# Nanobody variants against the ribonuclease P protein component

Target, the ribonuclease P protein component from Micrococcaceae: MLPQHQRIRTAAQFSDTQRSGSRFGNRNVVVSANIRTDAAEAPRAGFIVSKAVGNAVTRNRVKRRLRAIVTEVFDRDLGVDLSDGSIDLVVRALPASAHLDFDDLRESTTHAVHGALRKFMRRGQ

Starting nanobody binder, numbered sequentially along the chain: QLQLVESGGGLVQAGGSMRLSCAASRNIREYVMGWHRQAPGKQRELVAKIVGVRTNYADSVKGRFTISRDNTKNTVYLQMNSLKVEDTAVYYCAAANIWTHKFYWGQGTQVTVSS

Structure prediction before any mutation:
């Protein structure tokens, strides 16, 4: 479960991550990743699950699964020294994500998180 | 293993400018790159870092120092302007891989600022 202090909550936080970060996606999810150097905080994530994904029950289930998956990714200790930067992720679910089992959703989401971070690190190069 | 070799250090008068270079033995695109320095009798301190397109600077050098990189040469630079005697130190290039937590140091280059 993703702790409250590791959740992106405000519209400004979502917008900043999506505008300033790098985007990578597949058929199931799109991830925006930004590394902020003005803070030394634990990594954070926010989730966007629109009505196109399903009804409220479906959307809440997808969001809960994505939170669990991103918690696993953060717990693996990414190689970036967090005292030197803070990772922000925005994970947007696409309609197809509602139809995956958990292991397939994990693989698809992890792929998109890694792709977005790699793209961010290579930007401007 | 990643090797880092600093160059460009030397003697400079206060108010002058100097550019340090750090040549890496391999592609640095997915590395966090930085410069640290250690003055006589002091602890080593972060001077500047670059993470993707983001930079960060120690307060003591903000507005005077600029970190940059050249992807075609696998090289990171530190442009140092308006140098002060207090900037006298050995300057070290540092690199950390985003995926492995490994941290690499160069051998250092001496910068001496005379009044």
């Amino acid at each position: 479960m993703l702790p409250q202090h590791q959740r992106i909550r405000t519209a400004a936080q979502f917008s900043d991550t999506q505008r300033s970060g790098s985007r990578f996606g597949n058929r199931n999810v799109v991830v925006s990743a930004n590394i902020r150097t003005d803070a030394a905080e634990a990594p954070r994530a926010g989730f966007i699950v629109s009505k196109a994904v399903g009804n409220a029950v479906t959307r809440n289930r997808v969001k809960r699964r994505l939170r669990a998956i991103v918690t696993e990714v953060f717990d693996r200790d990414l190689g970036v020294d967090l005292s030197d930067g803070s990772i922000d992720l925005v994970v947007r679910a696409l309609p197809a994500s509602a139809h995956l089992d958990f292991d397939d959703l994990r693989e698809s989401t992890t792929h998109a998180v890694h792709g977005a971070l790699r793209k961010f690190m290579r930007r401007g190069q | 293993q990643l090797q880092l070799v600093e160059s460009g250090g030397g003697l400079v008068q206060a108010g002058g400018s100097m550019r340090l270079s750090c040549a890496a033995s391999r592609n640095i695109r997915e590395y966090v790159m930085g410069w640290h320095r250690q003055a006589p009798g002091k602890q080593r301190e972060l001077v500047a870092k670059i993470v993707g397109v983001r930079t960060n600077y120690a307060d003591s050098v903000k507005g005077r120092f600029t970190i940059s990189r050249d992807n075609t040469k696998n090289t990171v630079y530190l442009q140092m302007n308006s140098l002060k005697v207090e900037d006298t130190a050995v300057y070290y290039c540092a690199a950390a891989n985003i995926w492995t937590h490994k941290f690499y140091w160069g051998q250092g280059t001496q910068v001496t600022v005379s009044s």

All structures and binding effects described here are computed predictions, not experimental measurements.

## Arg29→Leu, Glu30→Tyr, Val51→Met, Asn56→Asp

In the binder's CDR1, Arg29 lies against target Arg122, and Glu30 forms salt bridges with target Arg118 and Arg122. In CDR2, Val51 contacts target Ile35, Thr37 and Met121, and Asn56 hydrogen-bonds to the Thr37 backbone.

Checked in silico, these mutations look like a large downgrade, so the starting design stays. No reliable pose emerges, although removing the acid beside the target's arginines may contribute.

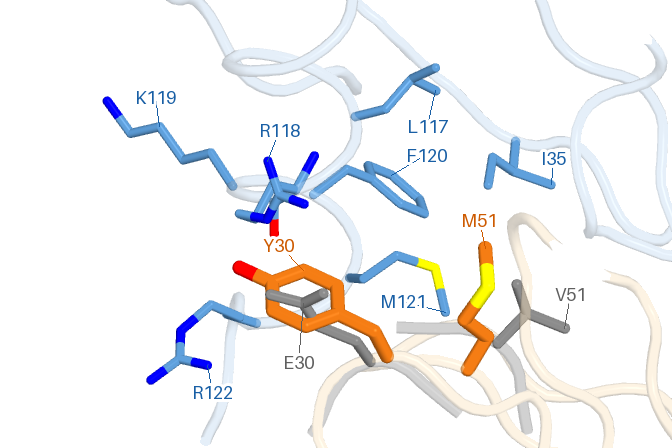
Glu30→Tyr and Val51→Met overlaid on the earlier pose near target Ile35, Arg118 and Arg122, with old side chains gray, new ones orange and target residues blue. Only one of the repeated predictions is pictured each time, with dashes for its possible hydrogen bonds; a bond that most other predictions lack is treated as absent in the text.

## Arg29→Ile, Trp99→Leu, His101→Gly

Binder Arg29 sits beside the like charge of target Arg122. In CDR3, Trp99 covers target His114, Leu117 and Arg118, and His101 hydrogen-bonds to the target's Leu78 backbone.

The predicted outcome is a large gain in binding, making this the best design so far. Ile29 and Leu99 keep their predecessors' packing partners, while Gly101 gives up the hydrogen bond. Relief of charge repulsion is plausible, but no single mutation can be credited.

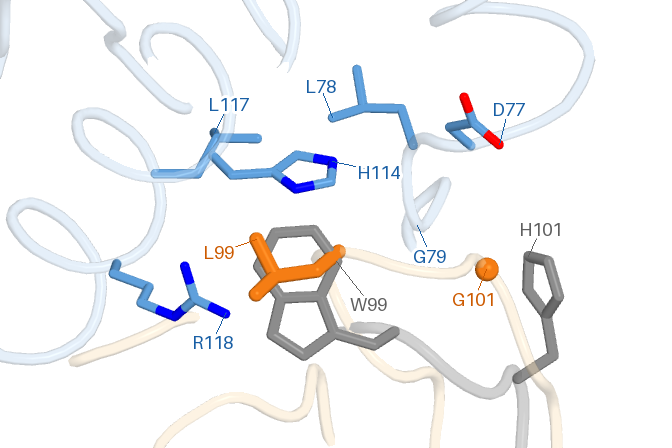
Trp99→Leu and His101→Gly near target Leu78, His114, Leu117 and Arg118.

## Val32→Gly

Binder Val32, in CDR1, rests against target Leu82. The glycine variant is predicted to bind better and is kept. Gly32 only grazes target Met121, while binder Lys49 gains contact with target Asp84. Removing the side chain may let the neighbouring target loop settle more comfortably.

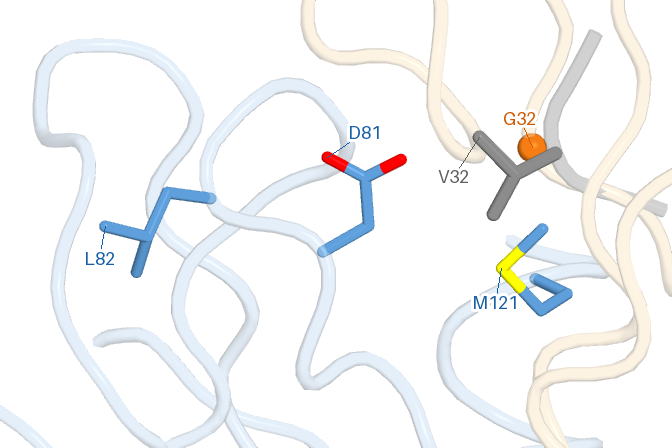
Val32→Gly near target Asp81, Leu82 and Met121.

## Glu30→Asp, Lys49→Asn, Ile98→Val, Phe103→Thr

Binder Glu30 pairs with target Arg118 and Arg122, and Lys49 contacts target Thr37, Ser83 and Asp84. In CDR3, Ile98 sits against target Ile35, Leu117 and Met121, while Phe103 skims target Asp81 and Asp84.

The change seems to help in the model, and all four mutations carry forward. Asp30 retains the salt bridges, Asn49 hydrogen-bonds to the target's Leu82 backbone, and the Val98 backbone bonds to target Arg76. Binder His36 and Ala96 also engage target Ser83, suggesting that the set fits this loop better.

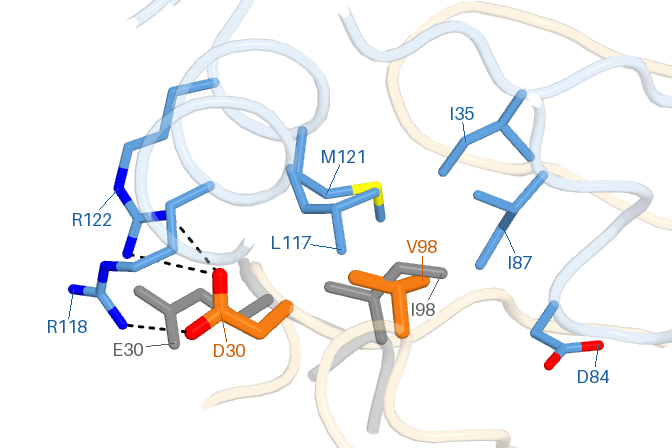
Ile98→Val and Glu30→Asp near target Ile35, Arg118, Met121 and Arg122.

## Gly101→Arg

Binder Gly101 lightly touches target Arg76, Asp77 and Asp84. With arginine here, predicted affinity falls, so glycine stays. Arg101 reaches target Pro43 but forms no salt bridge with the nearby aspartates, so it may add bulk and charge without compensation.

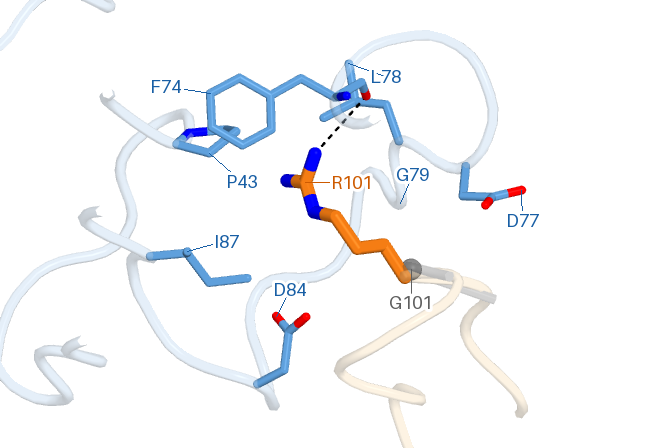
Gly101→Arg near target Pro43, Asp77 and Asp84.

## Ile29→Leu, Val98→Ala, Leu99→Phe

Binder Ile29 contacts target Arg122, Val98 meets target Ile35 and Met121, and Leu99 lies along target His114, Leu117 and Arg118. In silico, the combination looks like a large downgrade and is dropped. The binder cannot be placed with confidence. Shrinking one hydrophobic CDR3 residue while enlarging its neighbour may spoil the fit.

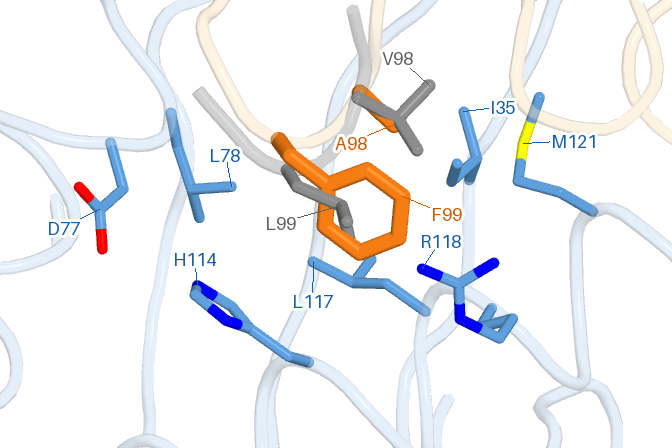
Leu99→Phe and Val98→Ala near target Ile35, His114, Leu117 and Met121.

## Tyr31→Phe, Asn49→Lys, Arg54→Asn, Leu99→Phe

Binder Tyr31 grazes target Met121, Asn49 bonds to target Leu82, and Leu99 rests on the target helix around Leu117. Binder Arg54 hydrogen-bonds to target Ser20, Asn34 and Ile35 and leans on Phe120.

The computed outcome is a loss of binding, and the set is discarded. Asn54 loses Ser20 and Phe120, and Lys49 loses the Leu82 bond. Both phenylalanines keep the previous contacts, which points tentatively to the CDR2 mutations.

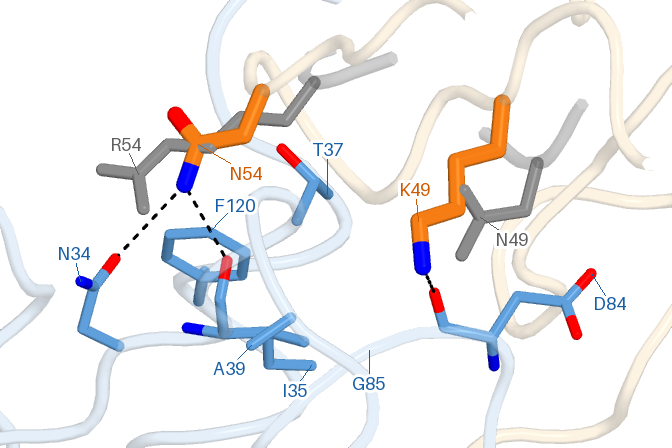
Arg54→Asn and Asn49→Lys near target Asn34, Ile35, Thr37 and Phe120.

## Asp30→Glu, Tyr31→Glu, Val53→Tyr, Leu99→Glu

Binder Asp30 pairs with target Arg118 and Arg122, and Leu99 covers target His114, Leu117 and Arg118. Binder Tyr31 and Val53 only brush the target, near Met121 and Arg123 respectively.

This variant is dropped, as it is predicted to bind far worse. Glu99 takes over the Arg118 salt bridge from position 30 but leaves Leu117, while Tyr53 replaces binder Arg54 in bonding to target Ser20. Placing acids beside hydrophobic target residues is probably costly.

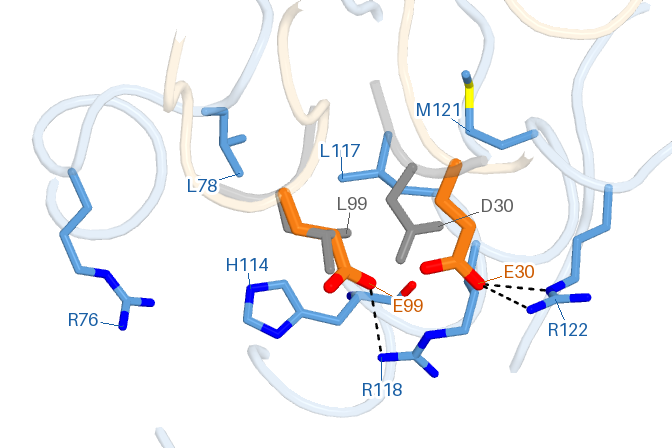
Leu99→Glu and Asp30→Glu near target Leu117, Arg118 and Arg122.

## Tyr31→Phe, Gly32→Ser, Leu99→Pro, Thr103→Ser

Binder Tyr31 and Gly32 skim target Met121, Thr103 skims target Asp77 and Asp81, and Leu99 sits on the target helix. The change seems to hurt modelled binding greatly and is not kept. Ser103 gains a hydrogen bond to Asp81, but Pro99 loses target His114 and Leu117. Proline may also distort CDR3, though its effect is not isolated.

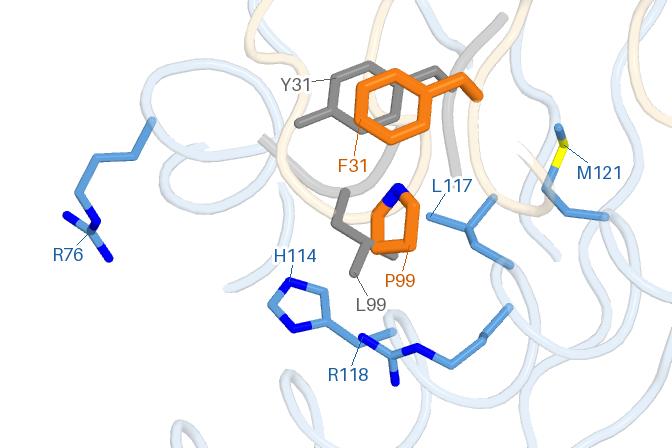
Leu99→Pro and Tyr31→Phe near target His114, Leu117, Arg118 and Met121.

## Met33→Tyr, Asn49→Ser, Ala96→Lys, Gly101→Leu

These binder residues all face one target loop: Asn49 bonds to its Leu82, Ala96 contacts its Ser83 and Asp84, and Met33 and Gly101 touch it lightly. With the mutations, predicted affinity falls sharply, and the best design so far stands. No dependable pose is available, but the three larger side chains could crowd the loop.

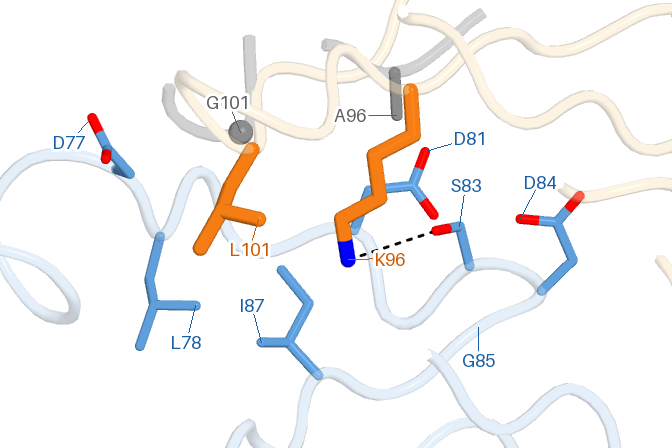
Gly101→Leu and Ala96→Lys near target Asp77, Ser83 and Asp84.

## Ile29→Val

Binder Ile29 lies against target Arg122. Checked computationally, valine looks like a downgrade, so isoleucine remains. Val29 still touches Arg122, while binder Ala96 loses contact with target Ser83. The shorter side chain may cover less of the arginine's aliphatic stem.

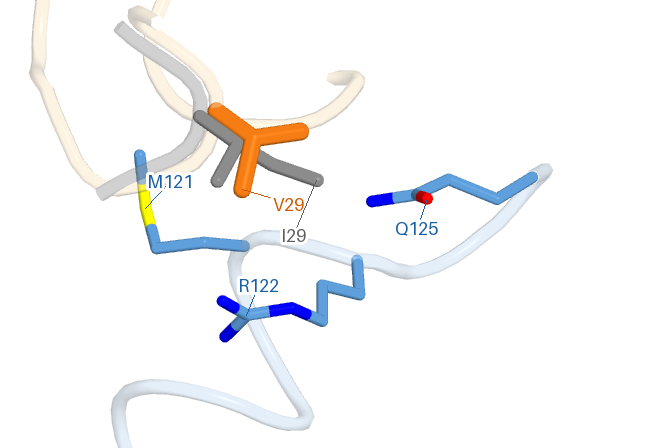
Ile29→Val near target Met121, Arg122 and Gln125.

## Asn56→Gln

Binder Asn56 rests on target Thr37 and hydrogen-bonds to its backbone. The predicted outcome of lengthening it is a large loss of binding, and asparagine stays. Gln56 keeps those interactions, but binder His36, Asn49 and Val51 lose contacts with target Ser83, Leu82 and Asp84, respectively. Accommodating the extra methylene may ease the binder away from that loop.

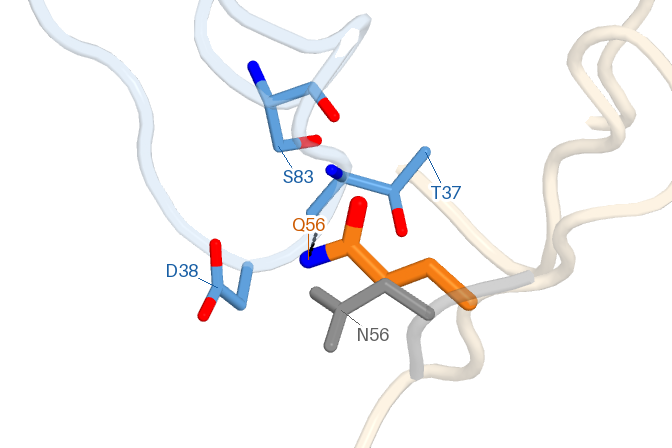
Asn56→Gln near target Thr37, Asp38 and Ser83.

## Gly32→Leu

Binder Gly32 makes only glancing contact with target Ser83, Asp84 and Met121. The leucine variant is expected to bind worse and is dropped. Leu32 presses on Asp84, binder Asn49 switches its hydrogen bond from target Leu82 to Asp84, and binder His36 loses its Ser83 bond. As with valine, bulk here appears to disturb the loop's seating.

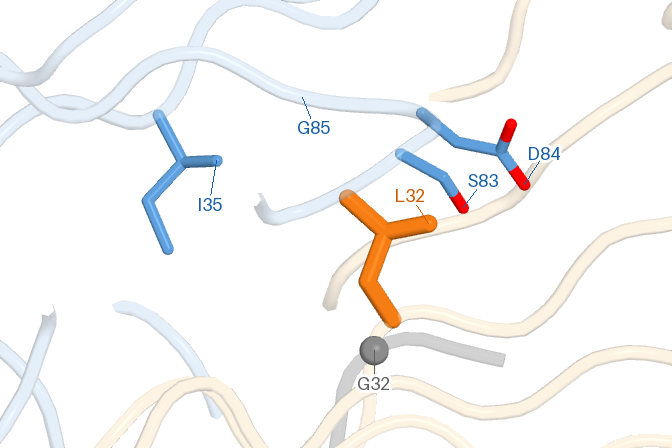
Gly32→Leu near target Ile35, Ser83 and Asp84.

## Met33→Tyr

Binder Met33, in CDR1, scarcely reaches target Ser83. The change seems to hurt predicted binding, so methionine is retained. Tyr33 gains a backbone-to-backbone hydrogen bond with Ser83, and binder Asn49 gains contact with target Thr37. These contacts do not explain the loss.

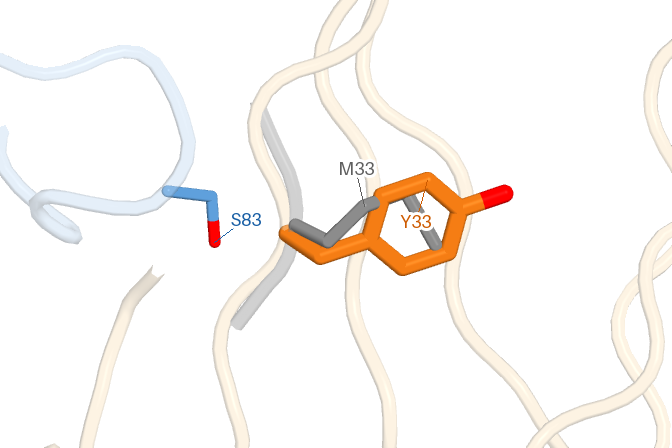
Met33→Tyr near target Ser83.

## Val51→Leu, Thr55→Leu, Asn56→Ser

Binder Val51 nestles among target Ile35, Thr37, Asp84 and Met121, while binder Thr55 and Asn56 hydrogen-bond to Thr37. With these mutations, computed affinity falls steeply, and none is kept. The binder shifts, Leu51 moves onto target Leu82, and the Thr37 hydrogen bonds disappear. This CDR2 segment probably helps set the binder's position.

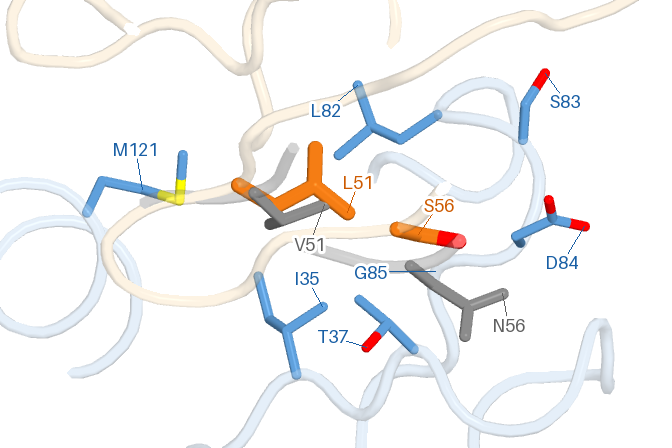
Val51→Leu and Asn56→Ser near target Ile35, Thr37 and Leu82.

## Val53→Trp, Arg54→Val, Asn56→Tyr

Binder Val53 brushes target Arg123 and Gly124, Arg54 bonds to target Ser20, Asn34 and Ile35, and Asn56 bonds to target Thr37. In silico, this design looks like a large downgrade and is set aside. Trp53 lies against target Phe120 and Arg123, but the hydrogen bonds from positions 54 and 56 vanish. The added packing apparently cannot replace them.

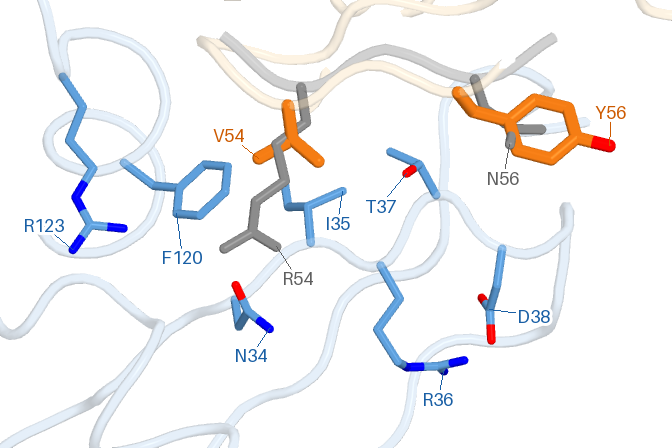
Arg54→Val and Asn56→Tyr near target Asn34, Ile35, Thr37 and Phe120.

## Gly34→Ile

Binder Gly34, in CDR1, just touches target Ser83. The modelled outcome is a loss of binding, so glycine stays. Ile34 contacts Ser83, but binder His36 and Ala96 lose their interactions with it, suggesting that the branched side chain gets in their way.

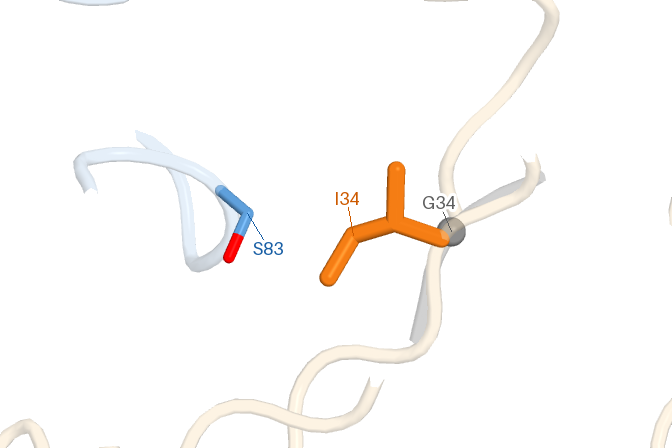
Gly34→Ile near target Ser83.

## The best design and what the predictions favor

The best design overall carries Arg29→Ile, Glu30→Asp, Val32→Gly, Lys49→Asn, Ile98→Val, Trp99→Leu, His101→Gly and Phe103→Thr. It is predicted to bind far better than the start, with a confidently modelled interface.

Its sequence is: QLQLVESGGGLVQAGGSMRLSCAASRNIIDYGMGWHRQAPGKQRELVANIVGVRTNYADSVKGRFTISRDNTKNTVYLQMNSLKVEDTAVYYCAAANVLTGKTYWGQGTQVTVSS

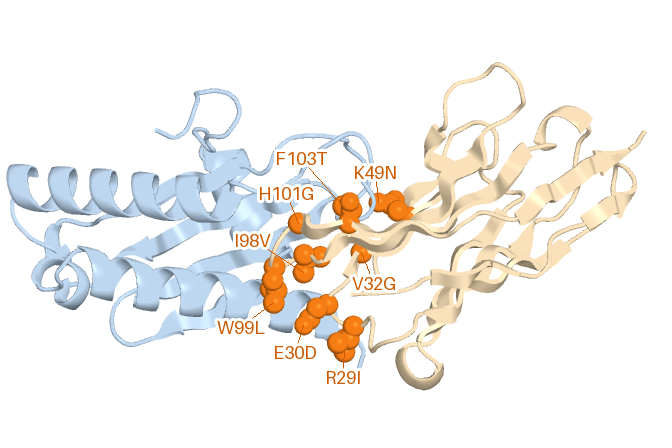
The final complex, with the target pale blue, the binder pale orange and side chains that differ from the start as orange spheres.

Along the target helix, the predictions favor an acid at binder position 30 to pair with target Arg118 and Arg122, with isoleucine beside it at 29. Medium-sized aliphatic residues at binder positions 51, 98 and 99 suit the hydrophobic surface formed by target Ile35, Leu117 and Met121.

Along target Asn34 to Thr37, they favor hydrogen bonds from binder Arg54, Asn56 and the Thr55 backbone. Length matters at position 56, where even glutamine is strongly disfavored.

At the target loop from Asp81 to Asp84, they favor glycine at binder positions 32, 34 and 101, apparently leaving room for binder Asn49, Ala96 and framework His36 and Trp105 to engage it. The models argue against bulk at those glycines and, from combined mutations only, against glutamate, proline or an aromatic ring at binder position 99. A new contact is generally a poor trade when it displaces the existing ones around target Ser83.